# Mutating a nanobody against a dihydrolipoamide acyltransferase

The target is the dihydrolipoamide acyltransferase component of the branched-chain alpha-keto acid dehydrogenase complex from Propionibacteriales.

Target sequence: MSTLHTTTIGDGPARVVFLHGLFGQGKNFTAVARAISDLATSTLVDLPNHGRSPWTEDHTYPALAASVAELLRELDAPVCLVGHSMGGKVAMRTALDFPELVERLMVVDISPAVGLGSNFGPFFDALCGLDLAALSSRFEADELLRDGIPSDTVRGFLMQNLRHEMGPDGHRHWRWQMNLDVLRRELDGGIADWPVTDAIYDGPVLWVAGETSPYVREDAAPTMRALFPKYVQVTVKGAGHWVHSEQPGPFITVLRHFLTI

Starting nanobody, numbered sequentially along the chain: QVQLQESGGGVVGPGGSLRLACAFSGRTFSTYIMAWFRQTPGEERDFVAAIAWGDGSTSYGDFVEGRFTITRDNAKNTVNLQMNFLKPEDTADYYCAATEILGPGGGYQYWGQGTQVTVSS

This is the structural model for those sequences.
């Protein structure tokens, strides 16, 4: 029985499962899931060490894929699996290791290769350096994090993980909802990795790249073809790495088409 | 604090070549994603090229069609744009941009002042 936290949106006949990236949560896909609710019943997943899902020590793609597969067996698999960034690598690995559970695969702006394309180290330094016990407000956290995370948009996204929750002592405490210790330890380890595999996923695959993002690597194309012989790629103009939030209209259009083939 | 300075713009005939450079001032250049954009007066900025941190992966706007090449030199803290087979449509201000992460809703964090490229007969 899966322990992953999920939220279900829509009542359409297609079954879609969304996997978020590093520092994300299933709710990052809420707007997309609502926009396809006539075609699909969507499951928004909090991956291990994120959101309201359990904290685990093994943050490798085979282990993450096994956790997702356990969830998919409880749903009416096979499903359409959609993954962004780190979640895209999880989705790829799930399709490779458990192809019978995945009817079709969409990978958003990531390659089956070592790396995630961004330097998250300084963000971990800032987040881990915040003294939660001394913190008086969310506004104070925002100010304290500004030097290490200067982008308002990025800082706001990361601060979605900062919670002020009732503790067992009857008092509210600030905590990070994500497992910063494991994620920081694994940043240059399991998270950055792409373990070698001889598997092939022979179902339909759609790669969705953001125009301004270099993360779907041209030099990864031979690997993508070897692992996913039926893949097709589209590039969304005006989008960076967060295609589904930066260009939601084109992304939803592409997803709706992908669901009907 | 990150500062970017473009150079290498100028006037060139159709079919000609130019090499733009962007000097990066600040800490940890090797950890930045670097990009070039261009802008014609009265229009929105167009994406030209980007080069990733680490492995040097690249992306190009559709209109580039293999004519431009972005490279980086981490020892000199520079990024370059080699522009070949230039057309009058390539006339624009060219901007260097940098970011450590392409985050949600965000573009590039830091921008240079631009360098003018004019392609005229």
């Amino acid at each position: 029985m899966s322990t992953l936290h999920t939220t279900t949106i829509g009542d359409g006949p297609a079954r879609v499962v969304f996997l978020h990236g590093l520092f994300g949560q299933g709710k990052n896909f809420t707007a997309v899931a609502r926009a396809i609710s006539d075609l699909a019943t969507s499951t928004l997943v909090d991956l291990p060490n994120h959101g309201r899902s359990p904290w685990t020590e093994d943050h490798t793609y085979p282990a993450l894929a096994a956790s997702v597969a356990e969830l998919l067996r409880e749903l009416d698999a096979p499903v359409c699996l959609v993954g962004h960034s780190m979640g895209g690598k999880v989705a790829m690995r799930t399709a490779l290791d458990f192809p019978e559970l995945v009817e079709r695969l969409m990978v958003v702006d990531i390659s089956p290769a070592v790396g995630l394309g961004s330097n998250f180290g300084p963000f971990f330094d800032a987040l881990c350096g915040l003294d939660l016990a001394a913190l008086s407000s969310r506004f104070e956290a925002d100010e304290l994090l500004r030097d290490g995370i200067p982008s308002d948009t990025v800082r706001g996204f990361l601060m979605q993980n900062l919670r002020h929750e009732m503790g067992p002592d009857g008092h509210r405490h600030w905590r990070w909802q994500m497992n910063l210790d494991v994620l920081r330890r694994e940043l240059d380890g399991g998270i950055a990795d792409w373990p070698v595999t001889d598997a092939i996923y022979d179902g339909p695959v759609l790669w969705v790249a953001g125009e301004t993002s270099p993360y779907v690597r041209e030099d990864a194309a031979p690997t993508m073809r070897a692992l996913f012989p039926k893949y097709v790629q589209v590039t969304v103009k005006g989008a960076g790495h967060w295609v589904h939030s930066e260009q939601p209209g084109p992304f939803i259009t592409v997803l709706r088409h992908f669901l009907t083939i | 604090q990150v500062q970017l300075q473009e150079s290498g713009g100028g006037v060139v005939g159709p079919g000609g070549s130019l090499r733009l450079a962007c000097a990066f001032s600040g800490r940890t250049f090797s950890t930045y994603i670097m990009a070039w954009f261009r802008q014609t007066p009265g229009e929105e900025r167009d994406f030209v090229a980007a080069i990733a941190w680490g492995d040097g992966s690249t992306s190009y706007g559709d209109f580039v069609e293999g004519r431009f090449t972005i490279t980086r030199d981490n020892a000199k803290n520079t990024v370059n744009l080699q522009m070949n087979f230039l057309k009058p449509e390539d006339t624009a201000d060219y901007y260097c941009a940098a970011t450590e992460i392409l985050g949600p809703g965000g573009g590039y964090q830091y921008w240079g002042q631009g360098t003018q490229v004019t392609v005229s007969s």

None of these binders has been made or assayed, so every structure and binding effect is a prediction.

## Trial 1: A50M

A50M is predicted to be strongly deleterious. The binder's A50, in CDR2, only grazes target T212 and P214, and with methionine there the complex cannot be modelled reliably. The longer side chain probably has too little room against this target loop.

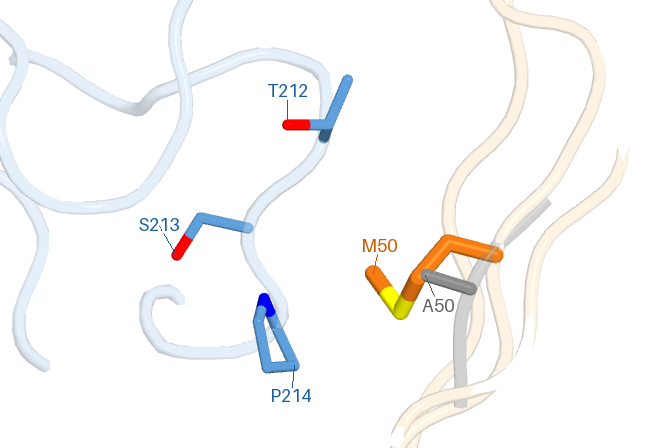
A50M beside target T212, S213 and P214, with the old side chain gray, the new one orange and the target's residues blue. The close-ups each come from a single predicted structure, whose polar contacts are dashed; only those that persist from model to model count as bonds in the text.

## Trial 2: D55G/G105L

Together, D55G/G105L are predicted to be deleterious. In CDR2, glycine gives up the salt bridge from D55 to target R217, while the new CDR3 leucine rests against target S245. Losing the charge pair plausibly outweighs that gain, though the two effects are not separated.

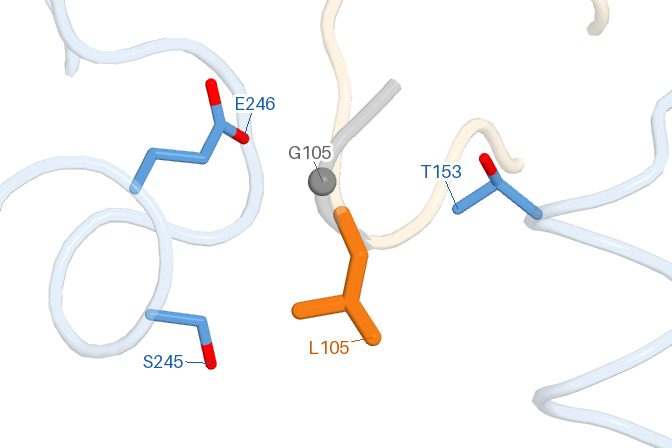
G105L with target T153, S245 and E246.

## Trial 3: I33F

The prediction for I33F, in CDR1, is deleterious. Phenylalanine lies against target P214 and Y215 just as isoleucine does, so the contacts alone do not explain the result. A flat ring may fit this spot less well than a compact, branched side chain.

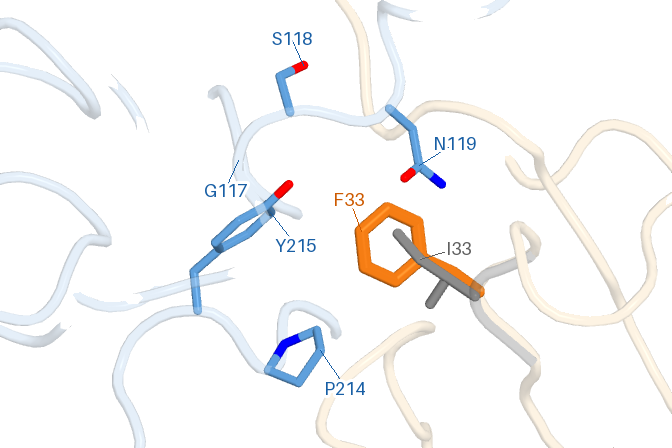
I33F near target N119, P214 and Y215.

## Trial 4: I33L/A50G

I33L/A50G is also predicted to be deleterious. Binder L33 keeps target P214 but loses Y215, and G50 has no consistent partner. Gains elsewhere, including a salt bridge from binder D46 to target K237, do not compensate. Either mutation could loosen the fit around target P214.

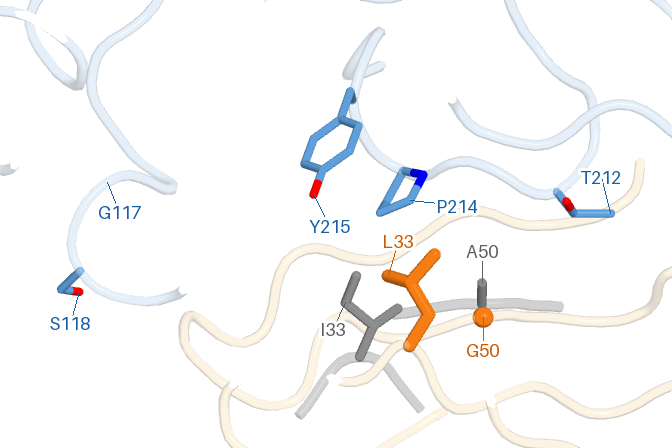
I33L/A50G with target T212, P214 and Y215.

## Trial 5: L102W/P104S

A strongly deleterious effect is predicted for L102W/P104S in CDR3. Beforehand, binder L102 meets target S213, and binder P104 nestles against target F157 and W242; afterwards, no dependable binding arrangement emerges. Tryptophan may be too bulky, or serine a poor substitute for proline's rigid, nonpolar ring beside aromatic residues.

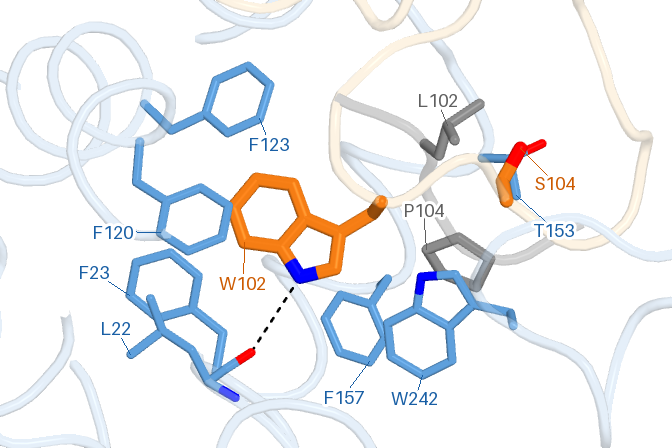
L102W/P104S among target F23, F123, F157 and W242.

## Trial 6: E100D/G106H

E100D/G106H, both in CDR3, is predicted to be beneficial and replaces the starting design as the current lead. Binder E100 only brushes target N119 and P122, whereas the shorter D100 sits against target V154. Binder H106 stays marginal, near target S245 and E246.

Meanwhile, binder F29 gains target P122, F123 and P150, a nonpolar surface suited to its ring, and binder I101 leaves target F120. The benefit may therefore come from the loops settling differently, though this trial cannot assign it to either mutation.

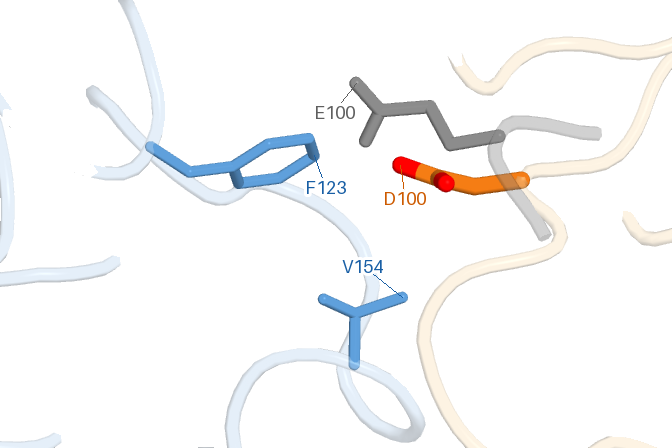
E100D with target F123 and V154, the old binder laid onto the new pose.

## Trial 7: T31V/G107Y

Against the new lead, T31V/G107Y is predicted to be strongly deleterious. In the lead, T31 in CDR1 contacts target F120, and the backbone of G107 in CDR3 hydrogen-bonds to target E246. The variant cannot be placed with confidence. Tyrosine might obstruct that close backbone approach, although losing threonine's hydroxyl could also matter.

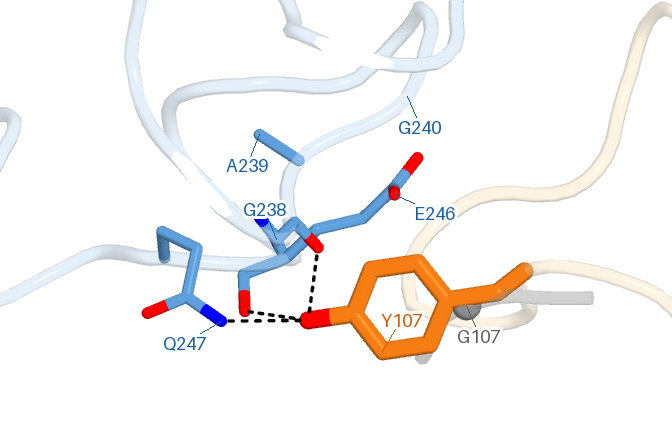
G107Y near target G240, E246 and Q247.

## Trial 8: Y110D

Y110D, at the end of CDR3, comes out as deleterious in the prediction. The tyrosine only skims target P150 and S151, but aspartate makes no lasting contact, and neighboring binder Q109 loses its hydrogen bond to target S151. A residue with little direct contact may still hold its neighbor in position.

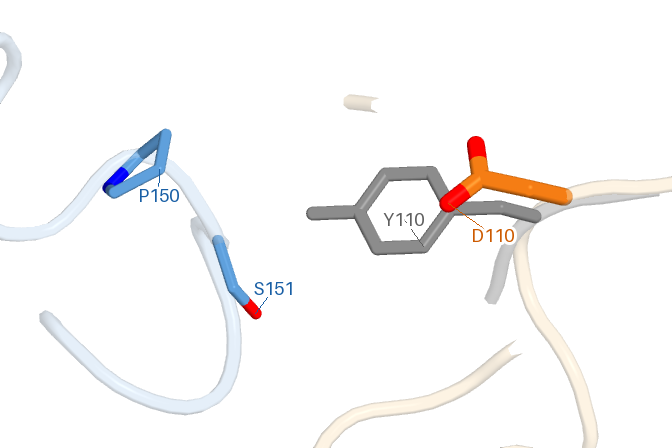
Y110D beside target P150 and S151.

## Trial 9: S59E

In CDR2, S59E is predicted to be deleterious. Serine rests on target P214, and glutamate reaches target S213 as well, so lost contact is not the explanation. One possibility is the cost of partly burying a charge without a positive partner.

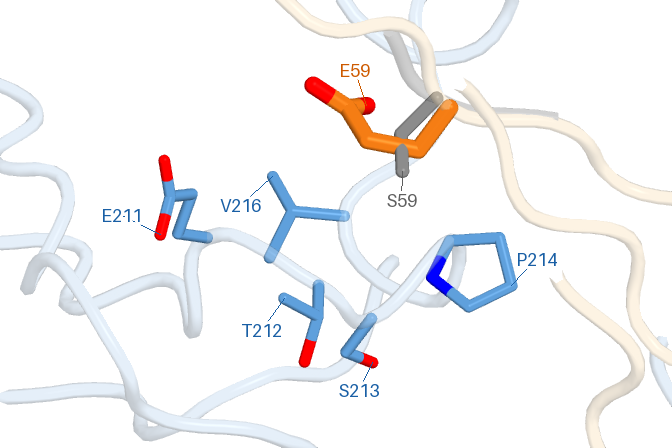
S59E with target E211, S213 and P214.

## Trial 10: I33N/I51L

The pair I33N/I51L is predicted to be deleterious. Binder I33 spans target S213, P214 and Y215; asparagine keeps only Y215, adding a hydrogen bond to it. Binder position 51, in CDR2, remains peripheral. Other CDR2 residues gain contacts with target S213 and P214, but binder F29 loses its nonpolar patch. A new hydrogen bond need not repay lost packing.

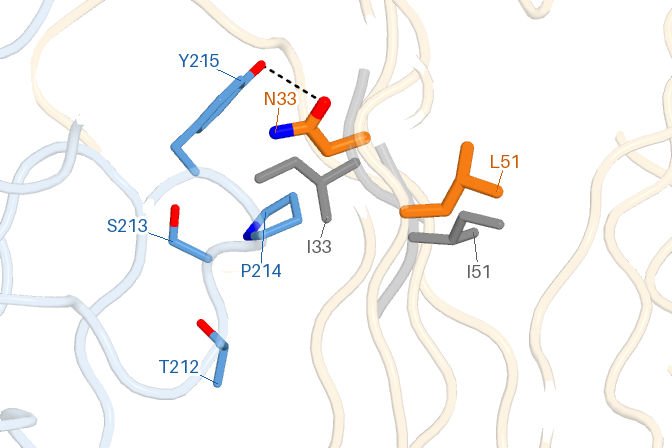
I33N/I51L beside target S213, P214 and Y215.

## Trial 11: Q109E

Q109E is predicted to be beneficial, and it joins E100D/G106H in the current lead. This CDR3 glutamate keeps glutamine's hydrogen bond to target S151 and now also fits snugly against that serine. The two side chains are similar in size, so the gain may reflect a carboxylate being a better hydrogen-bond acceptor than an amide.

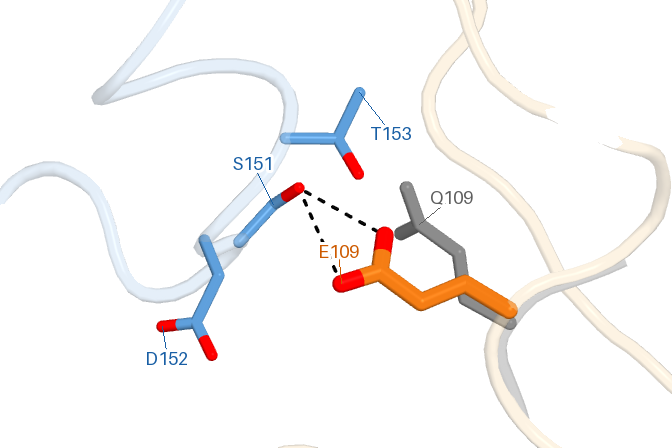
Q109E with target S151, D152 and T153.

## Trial 12: I33M/G103Y

For I33M/G103Y, the predicted effect is strongly deleterious. Binder M33 keeps target P214 and Y215 but loses S213. In CDR3, the backbone hydrogen bond from G103 to target W242 gives way to tyrosine contacts with target T153 and V154. Binder F29 also loses target F123 and P150. The tyrosine may displace CDR3, but methionine could share the blame.

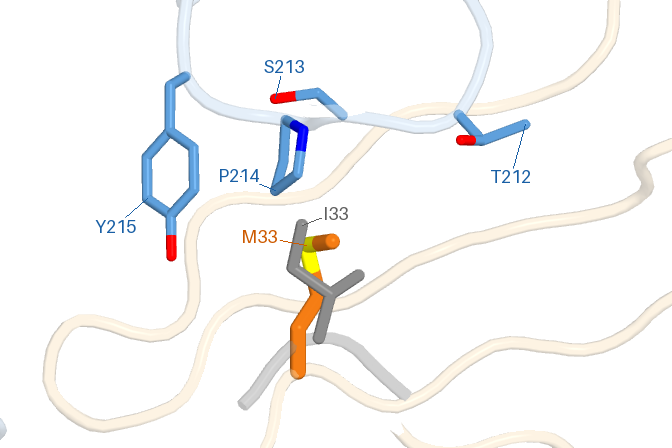
I33M beside target S213, P214 and Y215.

## Trial 13: T31N/D55Q

T31N/D55Q is likewise predicted to be strongly deleterious. In the current lead, T31 touches target F120, while D55 contacts target L116 and pairs with target R217. No trustworthy complex results for the variant. Glutamine cannot form the salt bridge, and asparagine offers an aromatic ring less nonpolar surface, so both may contribute.

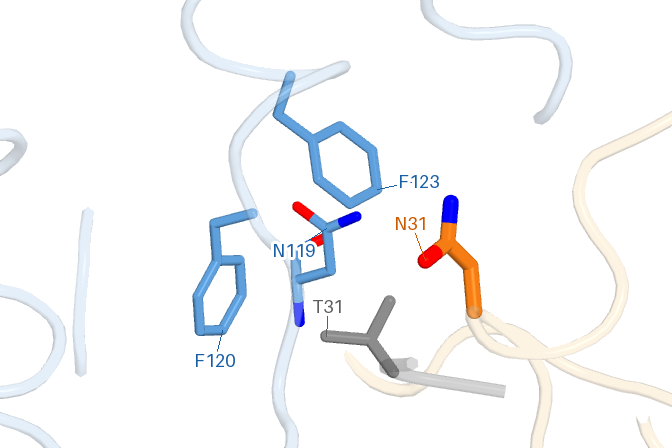
T31N with target N119, F120 and F123, the variant laid onto the earlier design's pose.

## Trial 14: Y32R

On its own, Y32R in CDR1 is predicted to be strongly deleterious. Tyrosine makes only glancing contact with target P150, and arginine finds no stable partner. Binder I33 also loses target S213, and binder E109 its close fit against target S151. These changes seem modest for the outcome, so the tyrosine may support the binder's own loops.

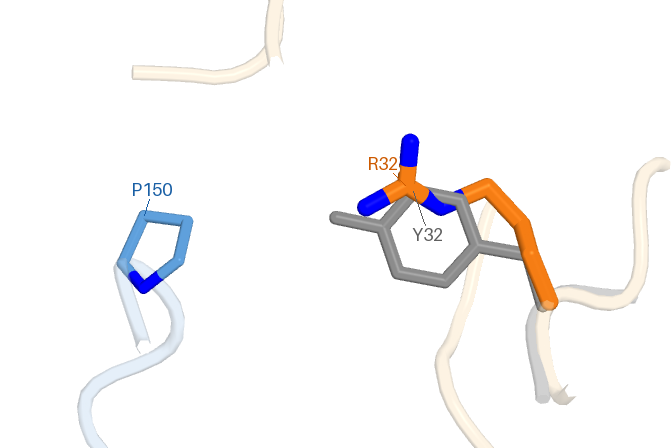
Y32R near target P150.

## Trial 15: G54S/H106G

G54S/H106G is predicted to be about neutral and is not carried forward. In CDR2, S54 stays at the fringe of target L116 and G117, also grazing target Y215, while binder G106 lightly meets target E246. Undoing G106H at little apparent cost suggests that E100D matters more in trial 6, unless G54S masks a loss.

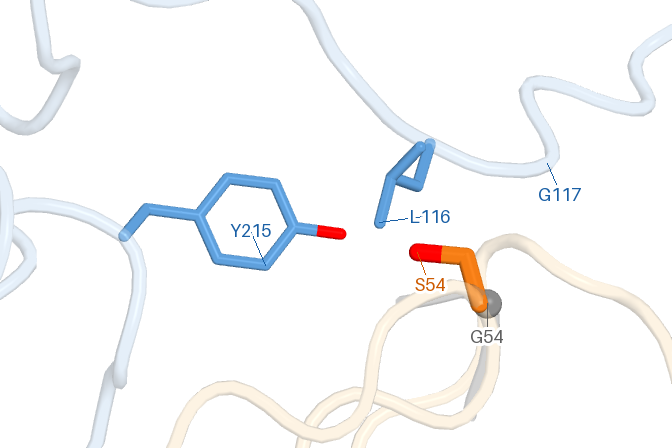
G54S with target L116, G117 and Y215.

## Trial 16: S57D/L102D

The prediction for S57D/L102D is strongly deleterious. In the current lead, S57 in CDR2 lies against target R217, and L102 in CDR3 sits among target F23, F123 and V154. The variant has no convincing placement. Aspartate might suit the arginine, so burying a charge in the hydrophobic pocket is the likelier cause, though neither mutation is tested alone.

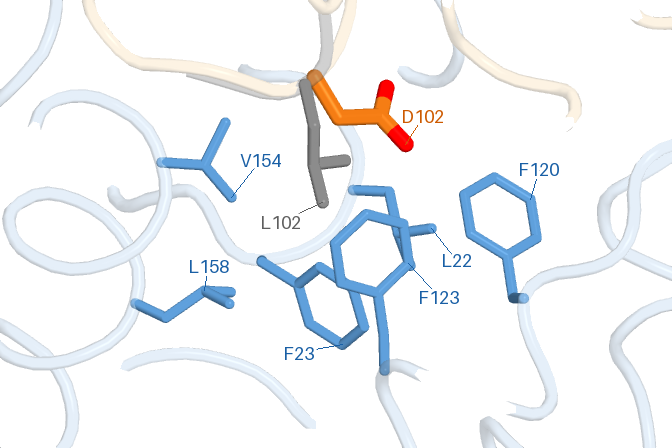
L102D among target F23, F123 and V154, the variant laid onto the earlier design's pose.

## Trial 17: I33T/I51L

I33T/I51L is predicted to be roughly neutral, leaving the current lead in place. Binder T33 keeps only target P214, which binder L51 just brushes. Trial 10 shares I51L, so threonine appears better tolerated than asparagine, although the leads differ by Q109E. Like isoleucine, threonine branches at its beta carbon, and that shape may matter more than breadth of contact.

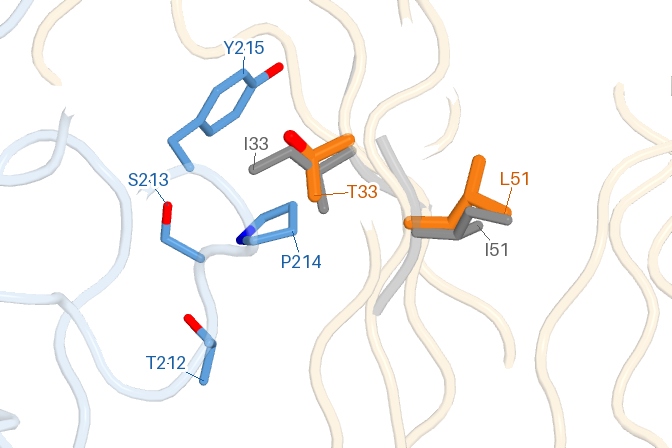
I33T/I51L beside target S213, P214 and Y215.

## The final design

The best design is E100D/G106H/Q109E. Together these mutations are predicted to be strongly beneficial relative to the start, and the interface is modelled with confidence.

Final sequence: QVQLQESGGGVVGPGGSLRLACAFSGRTFSTYIMAWFRQTPGEERDFVAAIAWGDGSTSYGDFVEGRFTITRDNAKNTVNLQMNFLKPEDTADYYCAATDILGPGHGYEYWGQGTQVTVSS

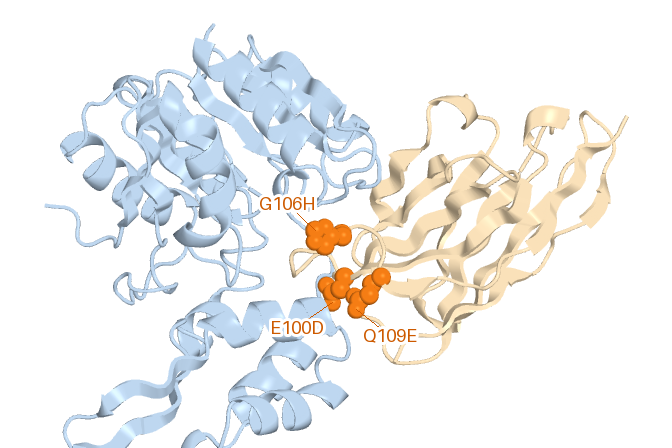
The final complex, with the target pale blue, the binder pale orange and the E100D/G106H/Q109E side chains as orange spheres.

## What this target wants from a binder

The predictions favor a CDR3 with a nonpolar center: I101 against target Y215 and H241, L102 among target F23, F123 and V154, and P104 against target F157 and W242. They also favor keeping binder G103 and G107, whose backbones hydrogen-bond to target W242 and E246, respectively. On the loop's flanks they prefer glutamate at 109, facing target S151, and probably aspartate at 100.

Outside CDR3, the favored design places aromatic F29 on target P122, F123 and P150, T31 on target F120, and acidic D55 beside target R217. The target loop from E211 to Y215 is met by the binder's framework F37 and F47, a beta-branched residue at 33, and small residues at 50 and 59.

On the binder, the predictions argue against methionine at 50, phenylalanine at 33, glutamate at 59, and the charged replacements Y32R and Y110D. Paired mutations add less certain warnings against bulk at 103 or 107, a charge or large ring at 102, and loss of the charge at 55. Extra contacts alone are a poor guide, since several variants gain them and are still predicted to bind less well.